# Shaping a minibinder against a glutaredoxin domain

The target is a glutaredoxin domain-containing protein from Pseudomonadota.

Target sequence: MRVALALLLGLSSMGLTAQDFFASPQTDTPIVADDPVPAAFRERLHEPKVVLFSASWCDYCKLVQRQLDAANIAYLNLDIETDPLGKELRPLFPGGDFVPVTIIGDGVIYGADPNRIIALARQ

Starting binder sequence: MSEEKREELFKEFFEFLKKNVKPNISEKDARFLFRLMLKAIEEGNPDQFIMMQFPKPNKGYGEEYKKIKEKIKSQ

Structure prediction before any mutation:
């Protein structure tokens, strides 16, 4: 971009100086979900706020479960292979049989990201 | 990264998934997973925060996944 004075302002797309754009403190970054929850999911299952799709063979799911338990966050566990609701509802989300998938209110987090899950659950 | 480079990296990732995770994974699902991996790298959250599992992945798939991630990060 060759708008001479505006080129320095183009670095402000992250709201940081050029020297700080890789050093930004992550604690000031808003915590956001990966995707919105499909309306069909919440039409079928209004509560609870936190729902975890899991499977018995999934070690990363067990990590998320332990972190939610340690943080005293209530959640519904839906095993995608053994729970009828898990089998019914997992296909509403992309990624095939990949787990864990965590619903928090109207947001979805894919994979084992317990810190982000806990932060969104506490909002 | 250019669209051509992104497509080359996607094709490597798709072959990795077919070989190590699910031989008949759809391209749609593979592209979704690739997008998640790119987002994780961009946000500075490497594979330990975005690791997802399929039933019965090939043993040792983590090392191949790490190589693909490092290749993408170096772009």
């Amino acid at each position: 971009m060759r708008v001479a004075l505006a080129l320095l302002l183009g670095l402000s797309s992250m709201g940081l100086t050029a020297q700080d754009f890789f050093a930004s403190p992550q604690t000031d970054t808003p915590i956001v979900a990966d995707d919105p929850v499909p309306a069909a999911f919440r039409e079928r299952l209004h509560e609870p706020k936190v729902v975890l799709f899991s499977a018995s063979w999934c070690d990363y799911c067990k990590l998320v479960q332990r972190q939610l338990d340690a943080a005293n966050i209530a959640y519904l566990n839906l095993d995608i292979e053994t729970d009828p609701l898990g089998k019914e509802l997992r296909p509403l989300f992309p990624g095939g049989d990949f787990v864990p998938v965590t619903i928090i209110g109207d947001g979805v987090i894919y994979g084992a990201d317990p810190n982000r899950i806990i932060a969104l659950a506490r909002q | 990264m250019s669209e051509e480079k992104r497509e080359e990296l996607f094709k490597e990732f798709f072959e990795f998934l077919k070989k190590n995770v699910k031989p008949n994974i759809s391209e749609k699902d593979a592209r979704f997973l690739f997008r998640l991996m790119l987002k994780a790298i961009e946000e500075g959250n490497p594979d330990q925060f975005i690791m997802m599992q399929f039933p019965k992945p090939n043993k040792g798939y983590g090392e191949e996944y790490k190589k693909i991630k490092e290749k993408i990060k170096s772009q």

All structures and binding changes here come from a model's assessment of each predicted interface, and none is measured.

## The binder loop and the target's cysteine region

The first mutant combines Lys39His, Asn45Phe and Gln53Trp. In the starting binder, Lys39 on helix 2 forms a salt bridge with target Asp34, and loop residue Asn45 grazes target Asp113. Gln53, in the loop after helix 3, rests against target Trp57, Cys58 and Tyr60 and hydrogen-bonds to the target backbone at Asp59, Tyr60 and Val99.

Predicted affinity decreases. The binder shifts, with His39 meeting target Thr29, Phe45 finding no steady partner and Trp53 lying against target Phe98. Losing the salt bridge and the glutamine's hydrogen bonds is the likely cost.

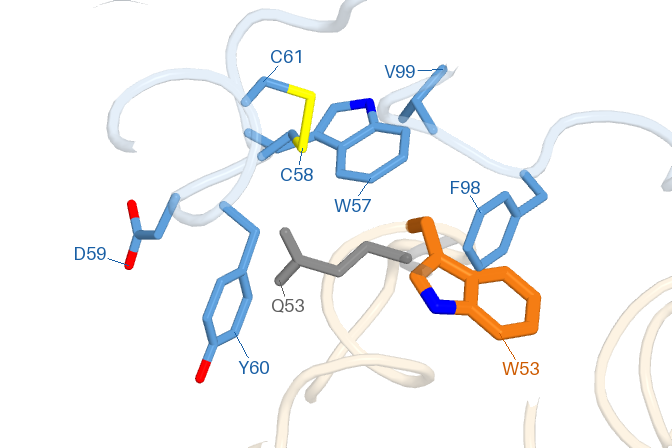
Gln53Trp near target Trp57, Tyr60 and Phe98, with the old side chain gray, the new one orange and target residues blue. In every panel, a dashed line is a polar contact in that particular model; the discussion ignores those that don't recur across predictions.

Next come Phe32Tyr, Gln53Glu and Pro55Val. Phe32 on helix 2 touches target Pro94, Gly95 and Tyr110, Gln53 holds the target backbone, and loop residue Pro55 leans on target Trp57. By the model, this mutant is far less likely to bind. It cannot be placed reliably, so its contacts are unknown. One possible problem is that glutamate puts a negative charge near target Asp59.

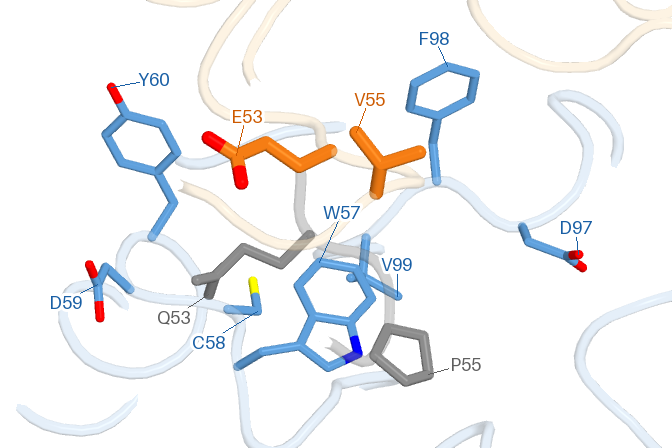
Gln53Glu and Pro55Val beside target Trp57, Asp59 and Tyr60.

## The target's Gly95, Phe98 and Tyr110 surface

Asp29Glu, Leu36Asn and Met52Ser alter helix 2 and the loop. Asp29 hydrogen-bonds to the backbone of target Gly95, Leu36 touches target Tyr110, and Met52 lies against target Phe98, Tyr110 and Gly111. Predicted affinity decreases sharply, and no dependable binding arrangement emerges. Replacing two hydrophobic side chains with polar ones probably leaves the target's aromatic rings poorly covered.

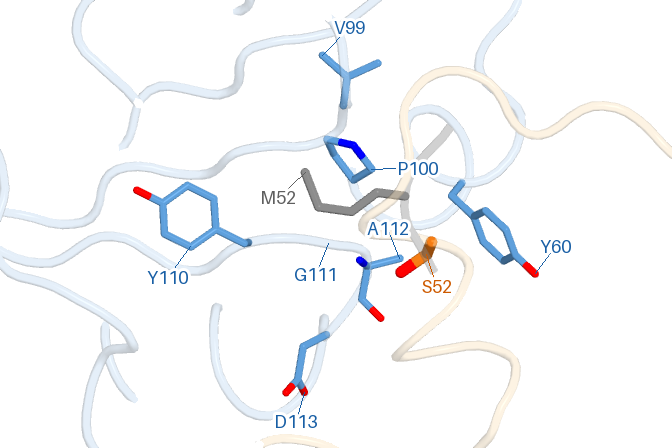
Met52Ser, overlaid on the starting pose, near target Val99, Tyr110 and Gly111.

Another mutant carries Lys22Arg, Phe32Tyr and Phe49Tyr. Loop residue Lys22 only brushes target Asp97, Phe49 on helix 3 skims target Tyr110 and Gly111, and Phe32 sits against target Pro94, Gly95 and Tyr110. The model finds binding much less likely and cannot settle on a placement. The added hydroxyls may be costly to bury, though there are no contacts to confirm this.

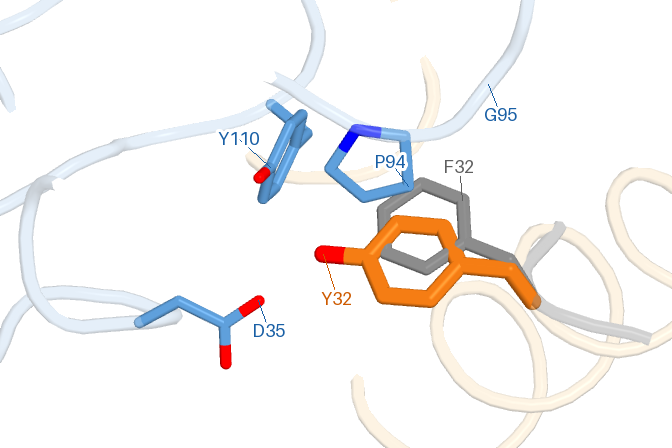
Phe32Tyr, overlaid on the starting pose, with target Asp35, Pro94, Gly95 and Tyr110.

Asp29Ser, Met52Ala and Phe54Pro replace the aspartate bonded to target Gly95, the methionine on the aromatic surface, and a loop phenylalanine touching target Asp97 and Phe98. The result is a decrease in predicted affinity, again with an uncertain placement. Smaller side chains probably give up packing, and proline may also distort the loop.

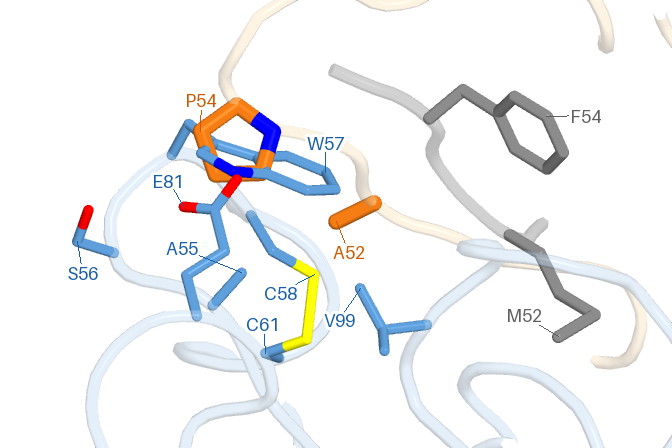
Met52Ala and Phe54Pro, overlaid on the starting pose, with target Trp57, Cys58 and Val99.

## Helix 3 and the loop that follows it

Still on the starting design, Asp29Ala and Phe54Gln accompany Met51Lys. Asp29 and Phe54 face the target's Gly95 to Phe98 loop, while Met51 on helix 3 touches target Tyr60 and shares a backbone hydrogen bond with target Ala112. Predicted affinity falls steeply, and the model offers no trustworthy complex. Charged or polar groups may be poor substitutes for nonpolar ones against these target rings.

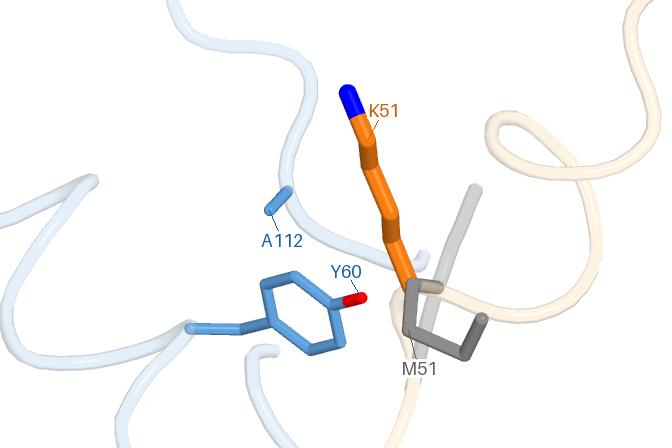
Met51Lys beside target Tyr60 and Ala112.

Gln48Ile, Ile50Leu and Met51Thr all fall on helix 3. Gln48 barely reaches target Ala112, Ile50 has no steady target contact, and Met51 meets target Tyr60 and Ala112. Predicted affinity increases greatly, and this mutant becomes the current lead.

Ile48 now rests on target Asp113, and Leu50 grazes target Tyr60. Thr51 fits against both target Tyr60 and Ala112, with a hydrogen bond to the latter's backbone. Binder Phe32 also gains target Phe98, although the binder loop loses some packing. Compact, branched side chains may seat the helix more closely, but no single mutation can take the credit.

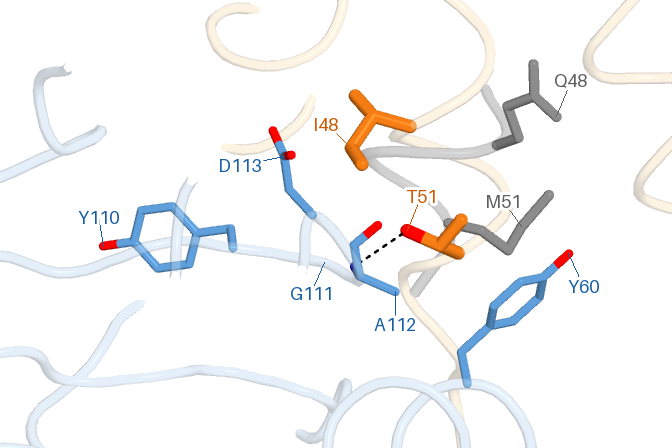
Met51Thr and Gln48Ile with target Tyr60, Ala112 and Asp113.

On this lead, the next mutations are Lys39Arg, Ile48Leu and Met52Leu. Lys39 pairs with target Asp34, Ile48 touches target Asp113, and Met52 now rests only on target Phe98. The mutant is more likely to bind, by the model, and all three mutations are carried forward.

In a shifted pose, Arg39 keeps the salt bridge and adds packing against target Asp34. Leu52 reaches both target Phe98 and Tyr110, while Leu48 only skims target Tyr110, Asp113 and Arg116. Together, these conservative changes seem to refine the fit while preserving charge and hydrophobicity.

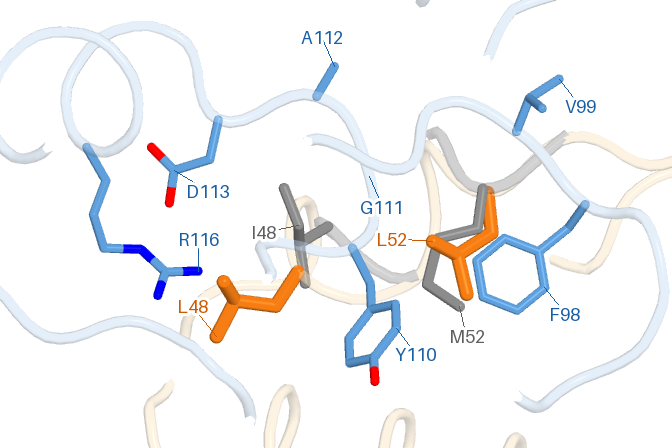
Ile48Leu and Met52Leu near target Phe98, Tyr110 and Asp113.

## Around the target's Asp97, Phe98 and Tyr110

Lys22Tyr, Leu33Tyr and Phe54Leu follow. In the current lead, Lys22 forms a salt bridge with target Asp97, and both Leu33 on helix 2 and Phe54 touch target Phe98. A large decrease in predicted affinity results.

The binder moves, and Tyr22 only grazes target Asp97. Tyr33 and Leu54 still meet target Phe98, with Tyr33 also bonding to the backbone of target Gly95, but binder Phe32 loses that ring. The new hydrogen bond apparently cannot repay the lost charge pair and disturbed packing.

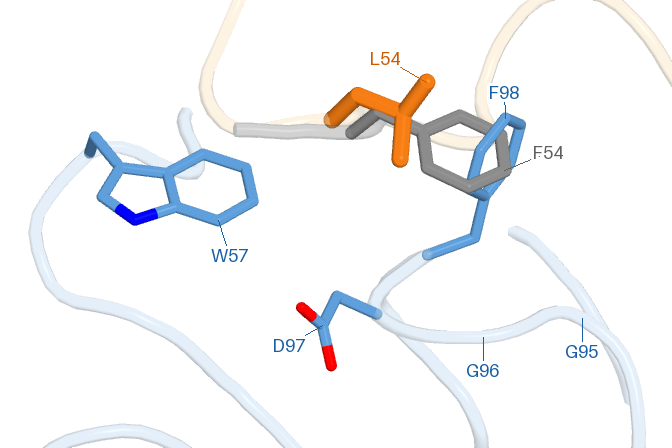
Phe54Leu beside target Trp57, Asp97 and Phe98.

Phe32Tyr, Leu52Tyr and Gln53Ile change two residues that share target Phe98 and Tyr110, along with the glutamine bonded to the target backbone. Binding becomes far less likely in the model.

With the pose altered, Tyr32 hydrogen-bonds to target Asp35 and Tyr110, and Tyr52 spreads over a wider surface and bonds to target Arg90. Ile53, however, touches only target Phe98. The added contacts probably come at the expense of a better seating, including the glutamine's hydrogen bonds.

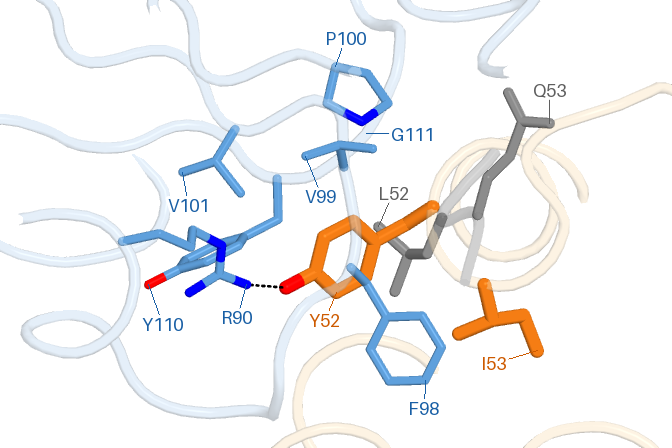
Leu52Tyr and Gln53Ile with target Arg90, Phe98, Val99 and Tyr110.

Ala40Gln on helix 2 is joined by Gly62Glu and Lys69Val on helix 4. None of the old residues has a steady target contact. Predicted affinity increases, making this the current lead. The pose shifts and Gln40 brushes target Tyr110, while Glu62 and Val69 stay off the interface. These contacts do not explain the gain.

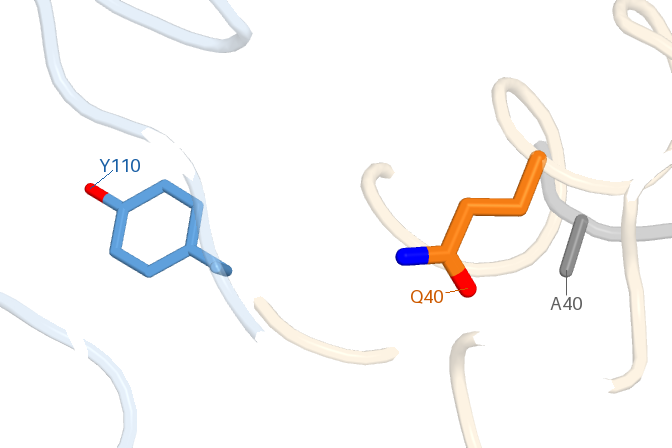
Ala40Gln beside target Tyr110.

The next mutant has Phe32Tyr, Leu50Phe and Phe54Met. Phe32 lies against target Pro94, Gly95, Phe98 and Tyr110, Leu50 grazes target Tyr60, and Phe54 touches target Phe98. Predicted affinity decreases markedly.

Phe50 and Met54 keep their predecessors' contacts, whereas Tyr32 bonds to target Asp35 and leaves target Gly95 and Phe98. Every mutant containing Tyr32 fares much worse in the model, suggesting that this site prefers a ring without a hydroxyl, although the mutation is never tested alone.

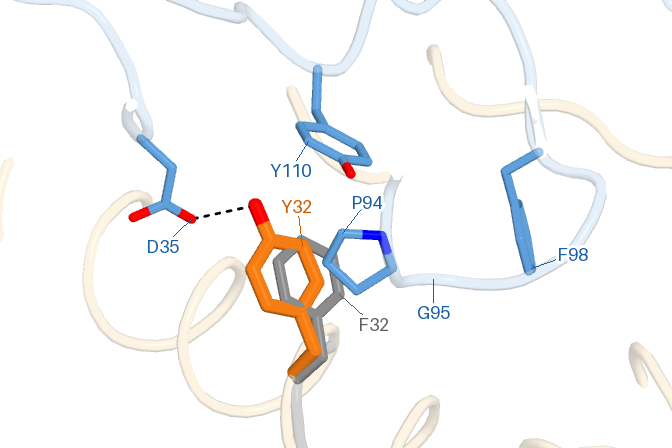
Phe32Tyr among target Asp35, Pro94, Gly95, Phe98 and Tyr110.

Phe32Trp, Leu33Val and Leu52Ala each replace a residue touching target Phe98, and Phe32 and Leu52 also meet target Tyr110. The model rates this mutant much less likely to bind. Trp32 loses target Phe98, Val33 has no steady partner, and Ala52 falls short of target Tyr110. Binder Asp29 also loses its bond to target Gly95. All the replacements are hydrophobic, so size and shape probably matter here too.

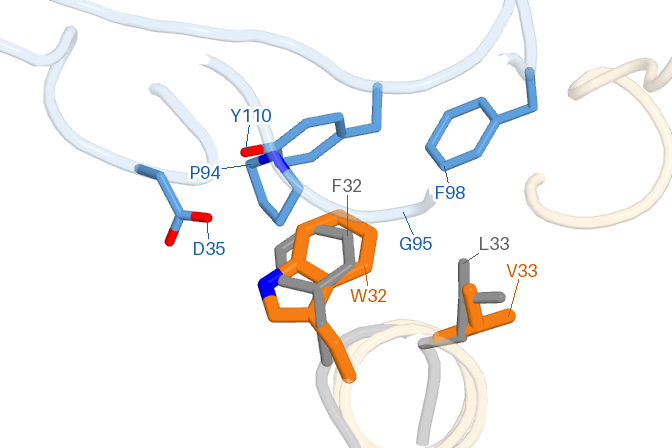
Phe32Trp and Leu33Val near target Pro94, Phe98 and Tyr110.

With Lys22His, Gln40Phe and Leu52Trp, the residues replaced are the lysine paired with target Asp97, the glutamine brushing target Tyr110, and the leucine on target Phe98 and Tyr110. Predicted affinity drops a long way.

His22 loses the salt bridge, and Phe40 remains peripheral. Trp52 covers more surface and bonds to the backbone of target Pro100, but binder Phe32 leaves target Phe98, and binder Leu48 leaves target Gly111 and Ala112. The bulky indole may make its contacts by displacing those of its neighbours.

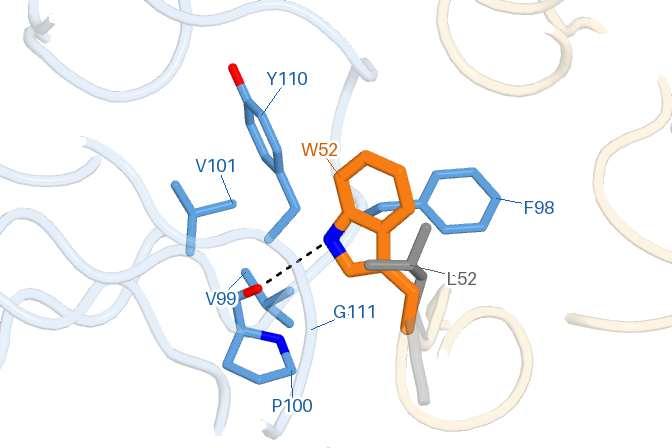
Leu52Trp with target Phe98, Pro100 and Tyr110.

## The target's acidic strand and the binder loop

Lys22Phe, Gln40Arg and Gln53Leu again involve the partners of target Asp97 and Tyr110, now with the glutamine bonded to target Asp59, Tyr60 and Val99. This mutant is less likely to bind, by the model.

Arg40 gains a salt bridge with target Asp34 and a bond to the backbone of target Tyr110, but sits near the like charge of target Arg116. Phe22 and Leu53 both settle on target Phe98, which binder Phe32 and Phe54 lose. The new packing seems a poor exchange for the original polar contacts.

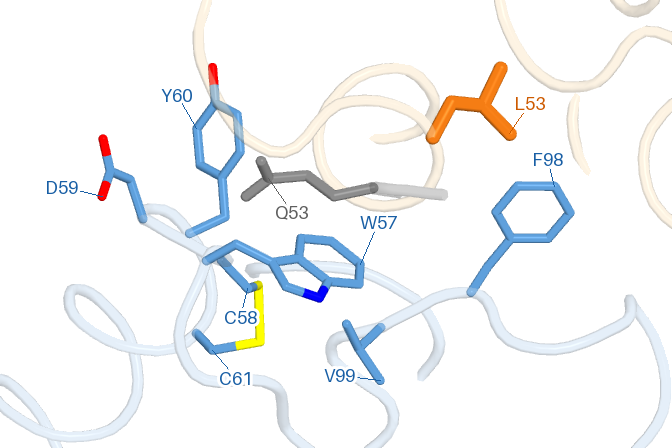
Gln53Leu near target Cys58, Asp59, Tyr60, Phe98 and Val99.

Arg39Lys, Leu48Glu and Leu52Pro come next. In the current lead, Arg39 pairs with target Asp34 and Asp35 and bonds to the former's backbone. Leu48 lies along target Gly111, Ala112 and Asp113, and Leu52 spans target Phe98 and Tyr110. Predicted affinity decreases heavily.

Lys39 keeps only the salt bridge to target Asp34, Glu48 brings a negative charge close to target Asp113, and Pro52 trades target Tyr110 for Gly111. Repulsion and lost packing plausibly both contribute.

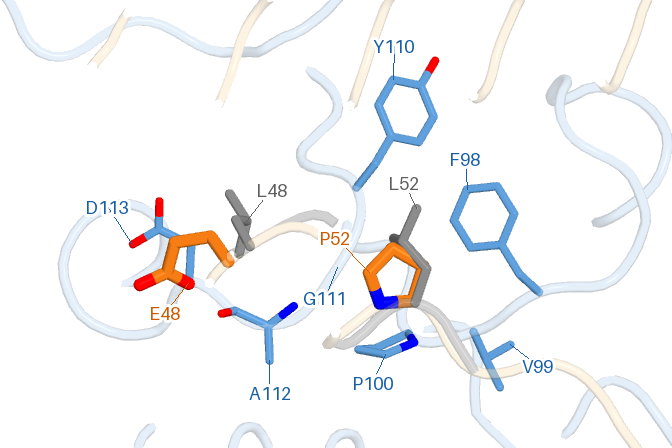
Leu48Glu and Leu52Pro with target Phe98, Tyr110, Gly111 and Asp113.

Thr51Tyr, Gln53His and Pro55Met alter the end of helix 3 and the loop. Thr51 touches target Tyr60 and Ala112, Gln53 bonds to the target backbone, and Pro55 meets target Trp57 and Asp97. By the model, binding is far less likely.

Tyr51 keeps the same partners, but Met55 has none, and binder Leu48 loses target Gly111 and Ala112. His53 retains the backbone-to-backbone bond with target Val99 while losing the bonds to target Asp59 and Tyr60. Those likely depend on the reach and geometry of glutamine's amide.

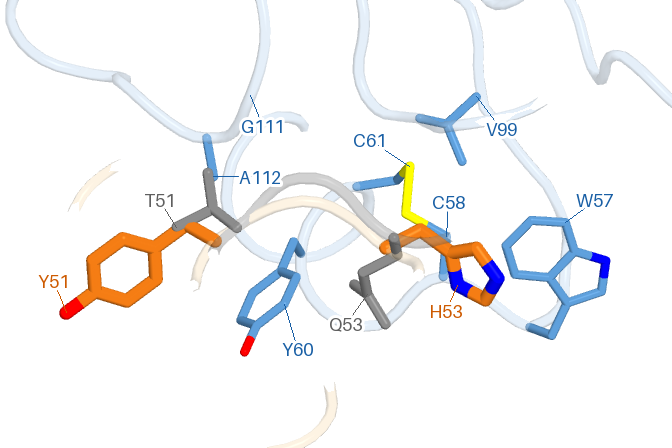
Gln53His and Thr51Tyr near target Cys58, Tyr60, Val99 and Ala112.

## The whole interface

The best design carries Lys39Arg, Ala40Gln, Gln48Leu, Ile50Leu, Met51Thr, Met52Leu, Gly62Glu and Lys69Val. Its predicted affinity is far above that of the starting binder, and its interface is modelled with confidence.

Final binder sequence: MSEEKREELFKEFFEFLKKNVKPNISEKDARFLFRLMLRQIEEGNPDLFLTLQFPKPNKGYEEEYKKIVEKIKSQ

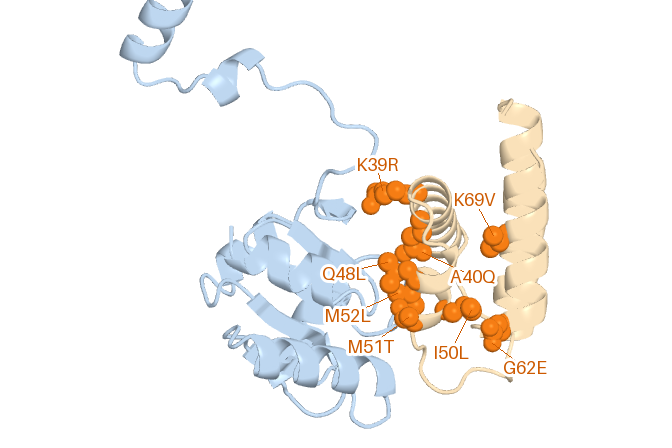
The final complex, with the target pale blue, the binder pale orange and side chains that differ from the start as orange spheres.

Because the mutations come in groups, each position's preference is an inference. The predictions favor a closely fitted hydrophobic cover for target Phe98 and Tyr110, built from binder Phe32, Leu33, Leu36, Leu52 and Phe54. On helix 3, they favor an aliphatic residue at 48 and a compact threonine at 51, near target Ala112. In the loop, they favor Gln53 for hydrogen bonds to the target backbone and Pro55 against target Trp57. Around this core, binder Lys22 pairs with target Asp97, Arg39 with target Asp34 and Asp35, and Asp29 bonds to target Gly95.

The predictions argue against replacing binder Gln53, putting tyrosine or tryptophan at 32, using small, aromatic or proline residues at 52, or placing an acid at 48. They favor refinements that preserve the existing packing and hydrogen bonds over new contacts that displace them.